# Side-chain replacements in a nanobody against an Mrr domain

A tyrosine projects from a helix near the N terminus of the Mrr domain-containing type IV restriction endonuclease of *Terribacillus saccharophilus*. It lies among the aliphatic side chains of a helical surface, flanked by charged residues and bordered by a C-terminal strand. The binder facing this site is a 125-residue nanobody, numbered sequentially rather than by an antibody scheme. Every structure here is computed, and every gain, loss or neutral effect is an estimate rather than a measurement.

Target sequence: MSGHEFEVYLKALFANKGYLVKATPGSGDFGADLIIEKEEKRIAIQAKRYSQPVGVKAVQEVIAVAAMNYYNCTDAWVVSNNTYTKSAVQMAIRTNVQLMDREDLINMILENKSKVSVTL

Starting nanobody: QVQLVESGGGLVQAGGSLRLACIASGRTISDLDMAWFRQAPGKEREFVAAILDIFDMTYYGESVKGRFTISRDNAKNTVYLQMNRLKPEDTAVYFCAAGERGILDFVEPESYDFWGQGTQVTVSS

In silico complex, binder last:
Amino acid sequence: MSGHEFEVYLKALFANKGYLVKATPGSGDFGADLIIEKEEKRIAIQAKRYSQPVGVKAVQEVIAVAAMNYYNCTDAWVVSNNTYTKSAVQMAIRTNVQLMDREDLINMILENKSKVSVTL
Amino acid sequence: QVQLVESGGGLVQAGGSLRLACIASGRTISDLDMAWFRQAPGKEREFVAAILDIFDMTYYGESVKGRFTISRDNAKNTVYLQMNRLKPEDTAVYFCAAGERGILDFVEPESYDFWGQGTQVTVSS
């Protein structure tokens, strides 16, 4: 699955979970791959489809986008099909960036589907 | 168009093993999301296992976790279900299912466009 295919997948997933999805055109706009909204939150998302753990650079990128006035974001997330490095986690905590890893995505998909388990 | 043909079902005693095969034709399984479902008499179809391309992993229903293994052989265009330590409760018709890559609700039968005819598995006490 390509990075673009992963972005398309995430758009569908968040829409299915009740978010209003505002995709940027094909290429990220200064580090945000998606903008999503629900209730009073407007969330900048950096989507990372990697074969290796996601590093601190992804956190830095989403912070820069979320700070831009014309996006008017209240929150910043990084979403990945993989895990995160220790330094990425530490920076996310200090900057109030939410990280969603592979397990978080699987749990989101399975929400309200009880009797199913993850095997890794 | 995709056609799916299951084989390997039969009668087995509790504690035994079976290996189901699902041969796909019309498209390569590398371009599809693939799953196994089962249906016992008088019950709805139940999710058994899937191969999840997005997460590079397999996923199992709670009742079969640790006993069943899904796998694929791209060269043979075939998906397998290895069923070990079979129980009478595993008695059902087993269906192979396929859909376009990127299925969201992969545990729901409605998410899959292509289905096999099913193969009967019967586990005696």

In the starting model, Ile54, Phe55 and Met57 of CDR2 cover the target's helices, while Tyr59 reaches its strand. CDR3 adds hydrophobic contacts through Leu104 and Phe106, and salt bridges from Arg101 to target Glu5 and from Asp105 to target Lys113. Each design makes replacements in the current lead, initially this nanobody, and is compared with it.

## Tyr59Asn

Tyr59Asn is predicted to be harmless, leaving the lead unchanged. The tyrosine lies against target Leu110, Val116 and Val118, whereas the short, polar asparagine only grazes Leu110. A new hydrogen bond from the binder's Leu104 backbone to target Lys113 may offset the loss.

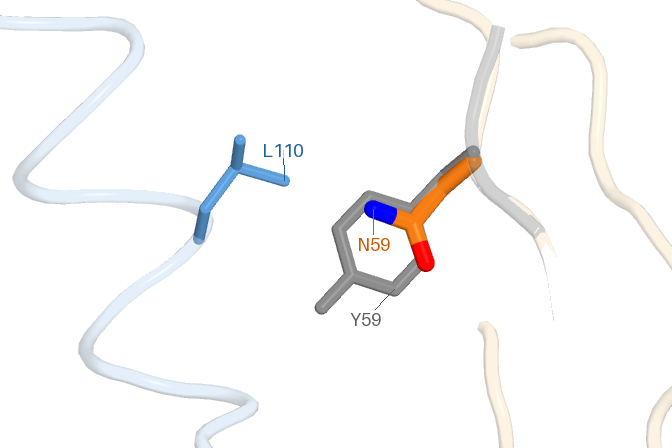
Tyr59Asn near target Leu110, with the old binder laid onto the new pose, the old side chain gray, the new orange and target residues blue. The close-ups each come from a single predicted structure, whose polar contacts are dashed; the text counts only contacts that most of the models share.

## Asp53Trp and Val107Thr

With Asp53Trp in CDR2 and Val107Thr in CDR3, predicted affinity falls sharply, and no reliable pose emerges. The original residues only brush target Met1 and Leu110, respectively, so their contacts do not explain the result.

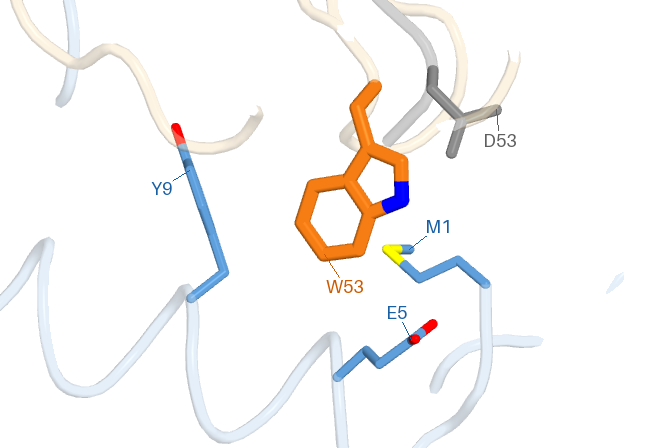
Asp53Trp beside target Met1, Glu5 and Tyr9.

## Glu108Lys

Glu108Lys is strongly disfavored by the calculation, which cannot place the binder with confidence. This CDR3 glutamate has no consistent target contact. Reversing its charge might disturb the loop or repel target Lys113, but both ideas are conjecture.

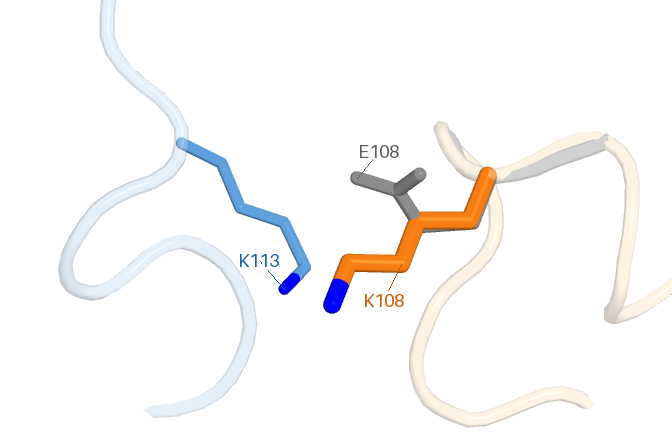
Glu108Lys near target Lys113, with the variant laid onto the earlier pose.

## Phe55Asp and Tyr59Asn

Combining Phe55Asp with Tyr59Asn is predicted to be very damaging, and the binding mode becomes uncertain. Phe55 normally nestles against target Arg102, Leu105, Ile106 and Ile109. Since Tyr59Asn alone is tolerated, the likely cause is the aspartate, whose charge would be costly to bury in this largely nonpolar patch.

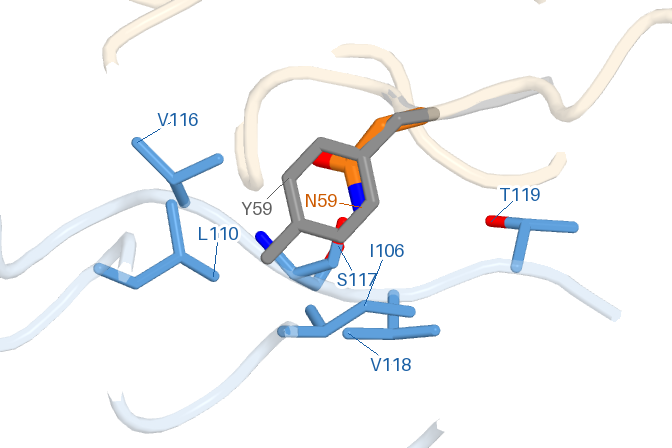
Tyr59Asn by target Leu110, Val116 and Val118, with the variant laid onto the earlier pose.

## Ile54Asn and Leu104Phe

The design carrying Ile54Asn and Leu104Phe is predicted to bind far more weakly, without a dependable pose. Ile54 ordinarily meets target Met1, Phe6 and Tyr9, while Leu104 meets Tyr9, Ala12 and Leu13. Added polarity on one side of the target tyrosine or added bulk on the other could be responsible.

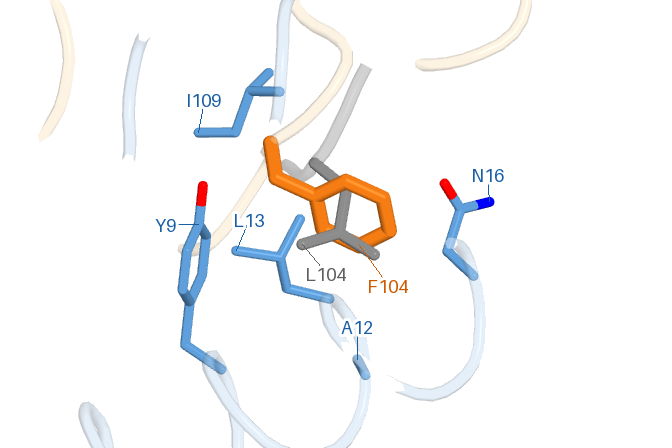
Leu104Phe near target Tyr9, Ala12 and Leu13, with the variant laid onto the earlier pose.

## Asp53Gly and Gly102Asn

Asp53Gly with Gly102Asn is predicted to be very harmful and yields no convincing complex. Both original residues skim target Met1, and the binder's Gly102 also skims target Tyr9. A side chain there could crowd the helix or restrict CDR3, although the replacements cannot be judged separately.

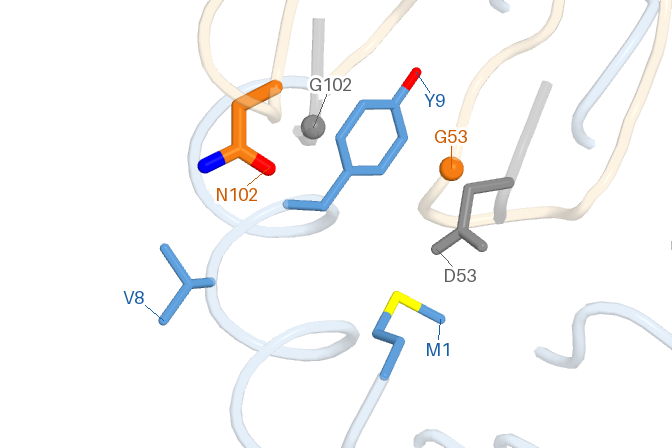
Gly102Asn and Asp53Gly near target Met1, Val8 and Tyr9.

## Tyr59Ile

Predicted affinity rises substantially with Tyr59Ile, and this design becomes the current lead. Of the tyrosine's target partners, isoleucine keeps only Val116, but other binder residues gain. Thr58 forms a hydrogen bond to the backbone of target Thr119, Ile54 reaches target Ile109, and Leu104 reaches target Asn16. A smaller side chain may let the binder settle closer to the strand while keeping a hydrophobic contact that asparagine lacks.

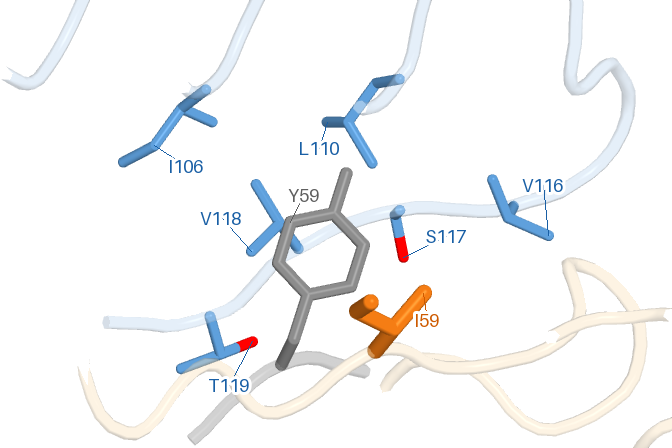
Tyr59Ile beside target Leu110 and the stretch from Val116 to Thr119.

## Leu104His and Asp105Leu

The calculation heavily disfavors Leu104His with Asp105Leu and finds no trustworthy pose. Histidine brings a polar ring to where leucine covers target Tyr9, Ala12, Leu13 and Asn16, and the new leucine cannot retain the salt bridge to target Lys113. Either change could account for the loss.

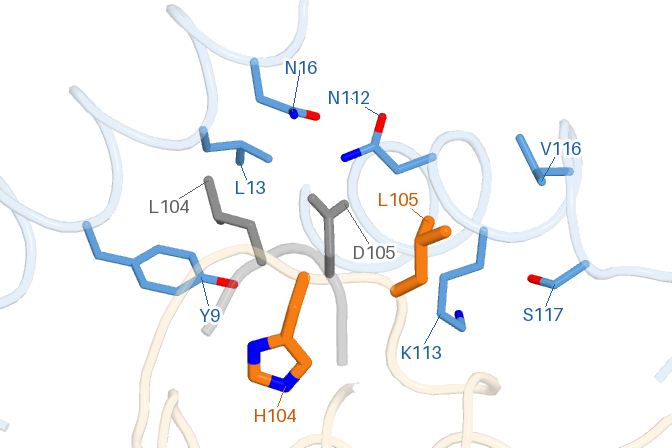
Leu104His and Asp105Leu near target Tyr9, Leu13, Asn16 and Lys113.

## Leu104Tyr

Leu104Tyr is predicted to bind more weakly than the current lead. The new ring keeps target Tyr9, Leu13 and Asn16 but loses Ala12, and the binder's Ile54 parts from target Ile109. Hydrogen bonds appear from Tyr104 to target Asn16, from its backbone to target Lys113, and from the binder's Asp53 to the backbone of target Met1. They apparently do not repay a poorer fit against the helix.

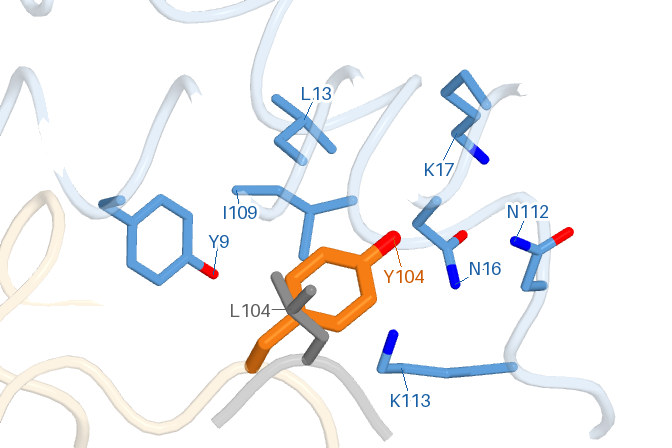
Leu104Tyr among target Tyr9, Leu13, Asn16 and Lys113.

## Ile54Trp

Ile54Trp is predicted to be highly damaging. Tryptophan still touches target Met1, Phe6 and Tyr9, but gives up the isoleucine's contact with Ile109. That difference is modest for so large an effect, and the broad indole may simply fit badly between the helices.

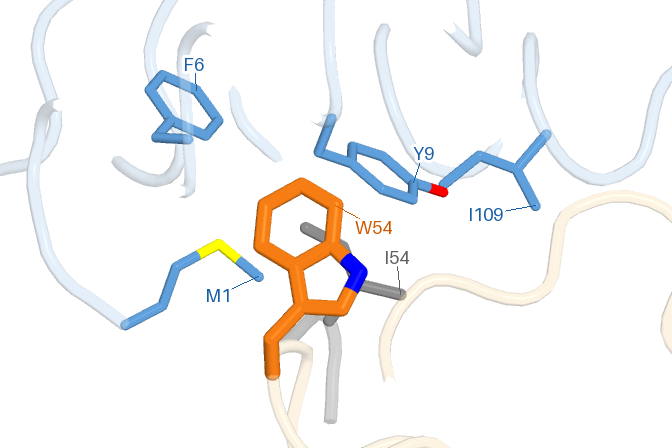
Ile54Trp among target Met1, Phe6, Tyr9 and Ile109.

## Asp53Trp and Arg101Lys

Together, Asp53Trp and Arg101Lys are predicted to be advantageous, and both pass into a new lead that retains Ile59. Where aspartate touches only target Met1, tryptophan spreads across Met1, Glu5 and Tyr9. Lysine preserves the salt bridge to target Glu5, and target Phe6 now meets the binder's Phe55 instead of Ile54. Broader coverage of the helix may help, but neither replacement is isolated, and Trp53 fares badly in its earlier pairing with Thr107.

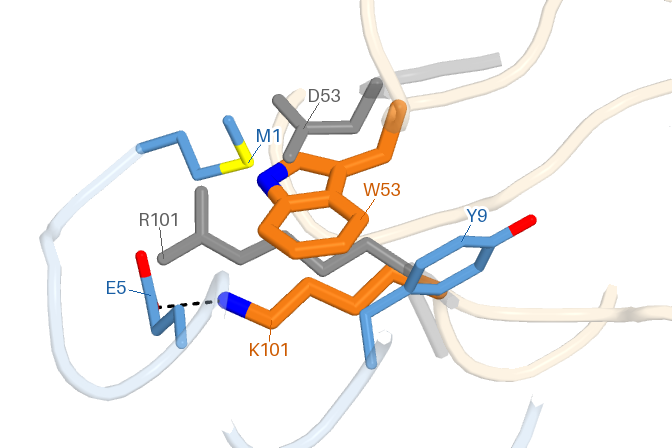
Asp53Trp and Arg101Lys facing target Met1, Glu5 and Tyr9.

## Ile59Leu

Ile59Leu is predicted to be tolerated, and the lead keeps its isoleucine. Leucine holds target Val116 and adds Val118, while the binder's Phe106 takes over from framework Phe47 in touching Val116. Either branched aliphatic side chain seems to suit this strand.

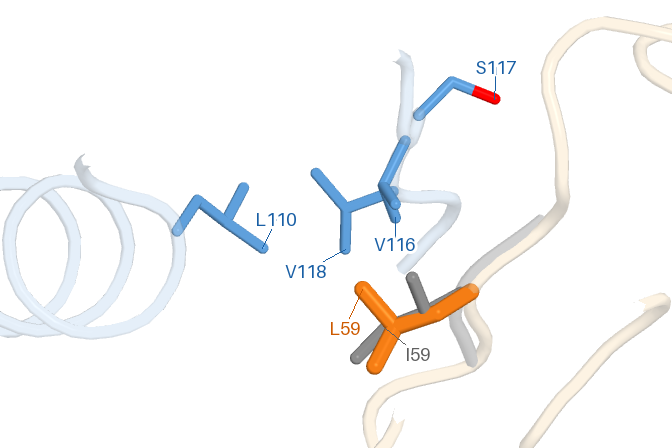
Ile59Leu beside target Leu110, Val116, Ser117 and Val118.

## Phe55Val

Phe55Val brings a steep fall in predicted affinity. Valine retains target Asn81, Arg102 and Ile106, along with a backbone hydrogen bond to Arg102, but misses Met1, Phe6 and Leu105. The binder's Ile54 also trades target Met1 for Phe6. Valine is probably too short to fill the space the ring occupies.

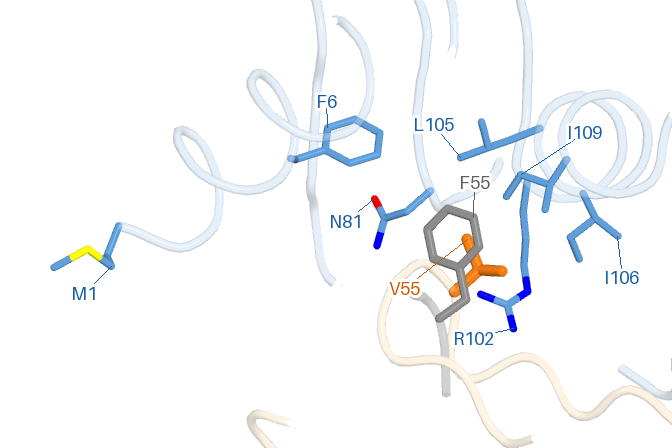
Phe55Val among target Phe6, Arg102, Leu105 and Ile106.

## Phe106Asp

Phe106Asp is predicted to be severely harmful, leaving the binder without a credible placement. The CDR3 phenylalanine rests against target Ile109, Leu110 and Lys113. Although aspartate could in principle pair with the lysine, it would remove hydrophobic cover from the other residues, which plausibly matters more.

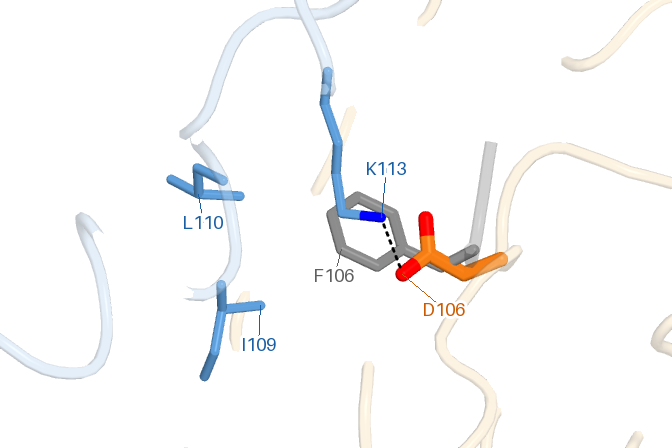
Phe106Asp near target Ile109, Leu110 and Lys113.

## Val107Thr

Predicted affinity is essentially unchanged by Val107Thr, so the lead stands. Valine glances off target Lys113 and Val116, and the similarly shaped threonine off Ser114 and Val116, as befits a peripheral position. The earlier loss with Asp53Trp may therefore depend on the combination or on the surrounding sequence.

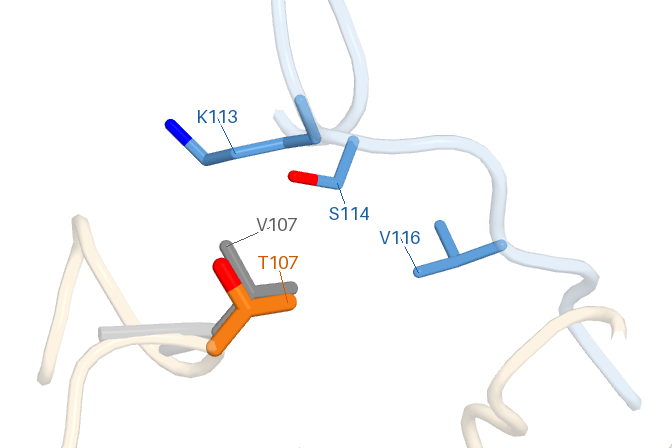
Val107Thr near target Lys113, Ser114 and Val116.

## Trp53Gly and Phe55Leu

Trp53Gly with Phe55Leu is predicted to be harmless, though it does not displace the lead. Glycine keeps only a faint contact with target Met1. Leucine loses target Met1 and Phe6 but preserves the other Phe55 interactions, including the Leu105 contact that valine lacks. The binder's Ile54 and Lys101 pick up target Phe6 and Met1, respectively, perhaps compensating. In this combination, neither aromatic ring appears essential.

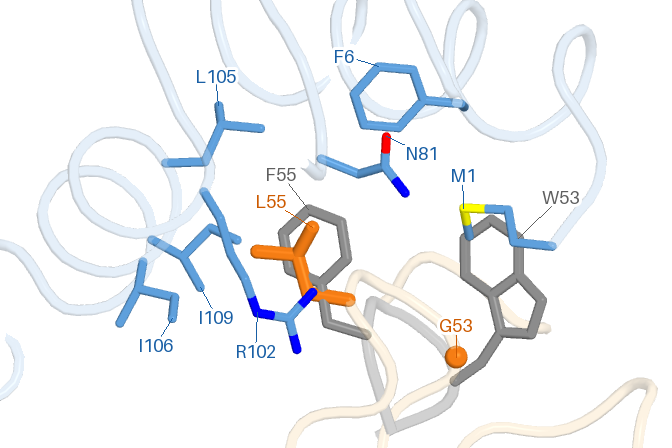
Phe55Leu and Trp53Gly near target Met1, Phe6, Arg102 and Leu105.

## Trp53Val and Met57Phe

The design with Trp53Val and Met57Phe is predicted to bind much more weakly. Valine makes no lasting target contact, and Phe57 keeps target Ile106 but exchanges Ile109 and Val118 for Leu120. The pose shifts: the binder's Ile54 leaves target Ile109, Phe55 moves from target Ile106 to Ile109, Phe47 moves from target Val116 to Val118, and the Tyr60 backbone bonds to that of target Thr119. A rigid ring replacing flexible methionine could force this rearrangement, but the valine may also contribute.

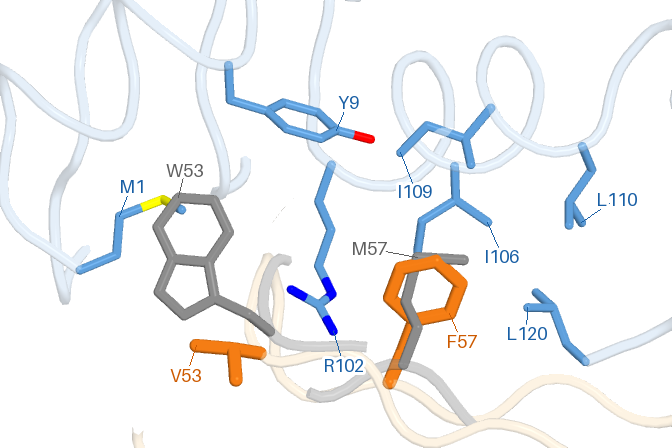
Met57Phe and Trp53Val near target Met1, Tyr9, Ile106 and Leu120.

## The final design and the preferences of the site

The best design overall carries Asp53Trp, Tyr59Ile and Arg101Lys. It is predicted to bind far more tightly than the starting nanobody, although confidence in its interface is only moderate.

Final sequence: QVQLVESGGGLVQAGGSLRLACIASGRTISDLDMAWFRQAPGKEREFVAAILWIFDMTIYGESVKGRFTISRDNAKNTVYLQMNRLKPEDTAVYFCAAGEKGILDFVEPESYDFWGQGTQVTVSS

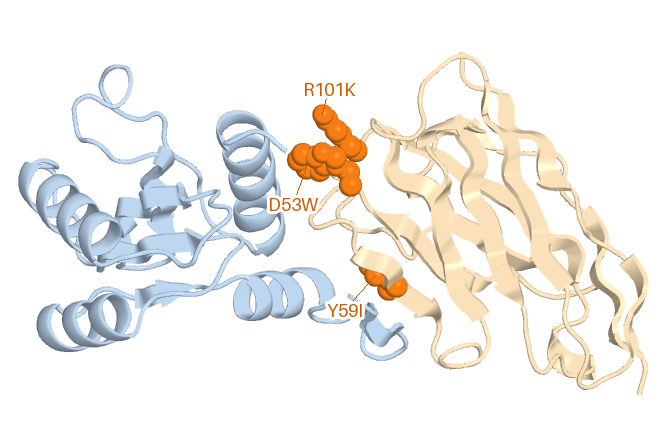
The final complex, with the target pale blue, the binder pale orange and side chains that differ from the start as orange spheres.

The predictions favor a closely fitted hydrophobic surface over the target's helices. On the binder, this means isoleucine at 54 against target Tyr9 and Ile109, and phenylalanine at 55, or possibly leucine, reaching target Leu105. Leucine is preferred at 104 against target Ala12 and Leu13, and phenylalanine at 106 over target Ile109 and Leu110. Met57 is best retained, although it is never varied alone.

Along the target's C-terminal segment, the models favor isoleucine or leucine at binder position 59, with Thr58, Tyr60 and Glu62 making backbone hydrogen bonds to target Thr119, Ser117 and Lys115. A positive residue at 101 and aspartate at 105 complement target Glu5 and Lys113, though neither salt bridge is tested by removal alone. Binder positions 53 and 107 allow some variation, depending on context.

The calculations argue against aspartate at binder positions 55 and 106, a side chain as short as valine at 55, bulky rings at 54 and 104, and charge reversal at 108.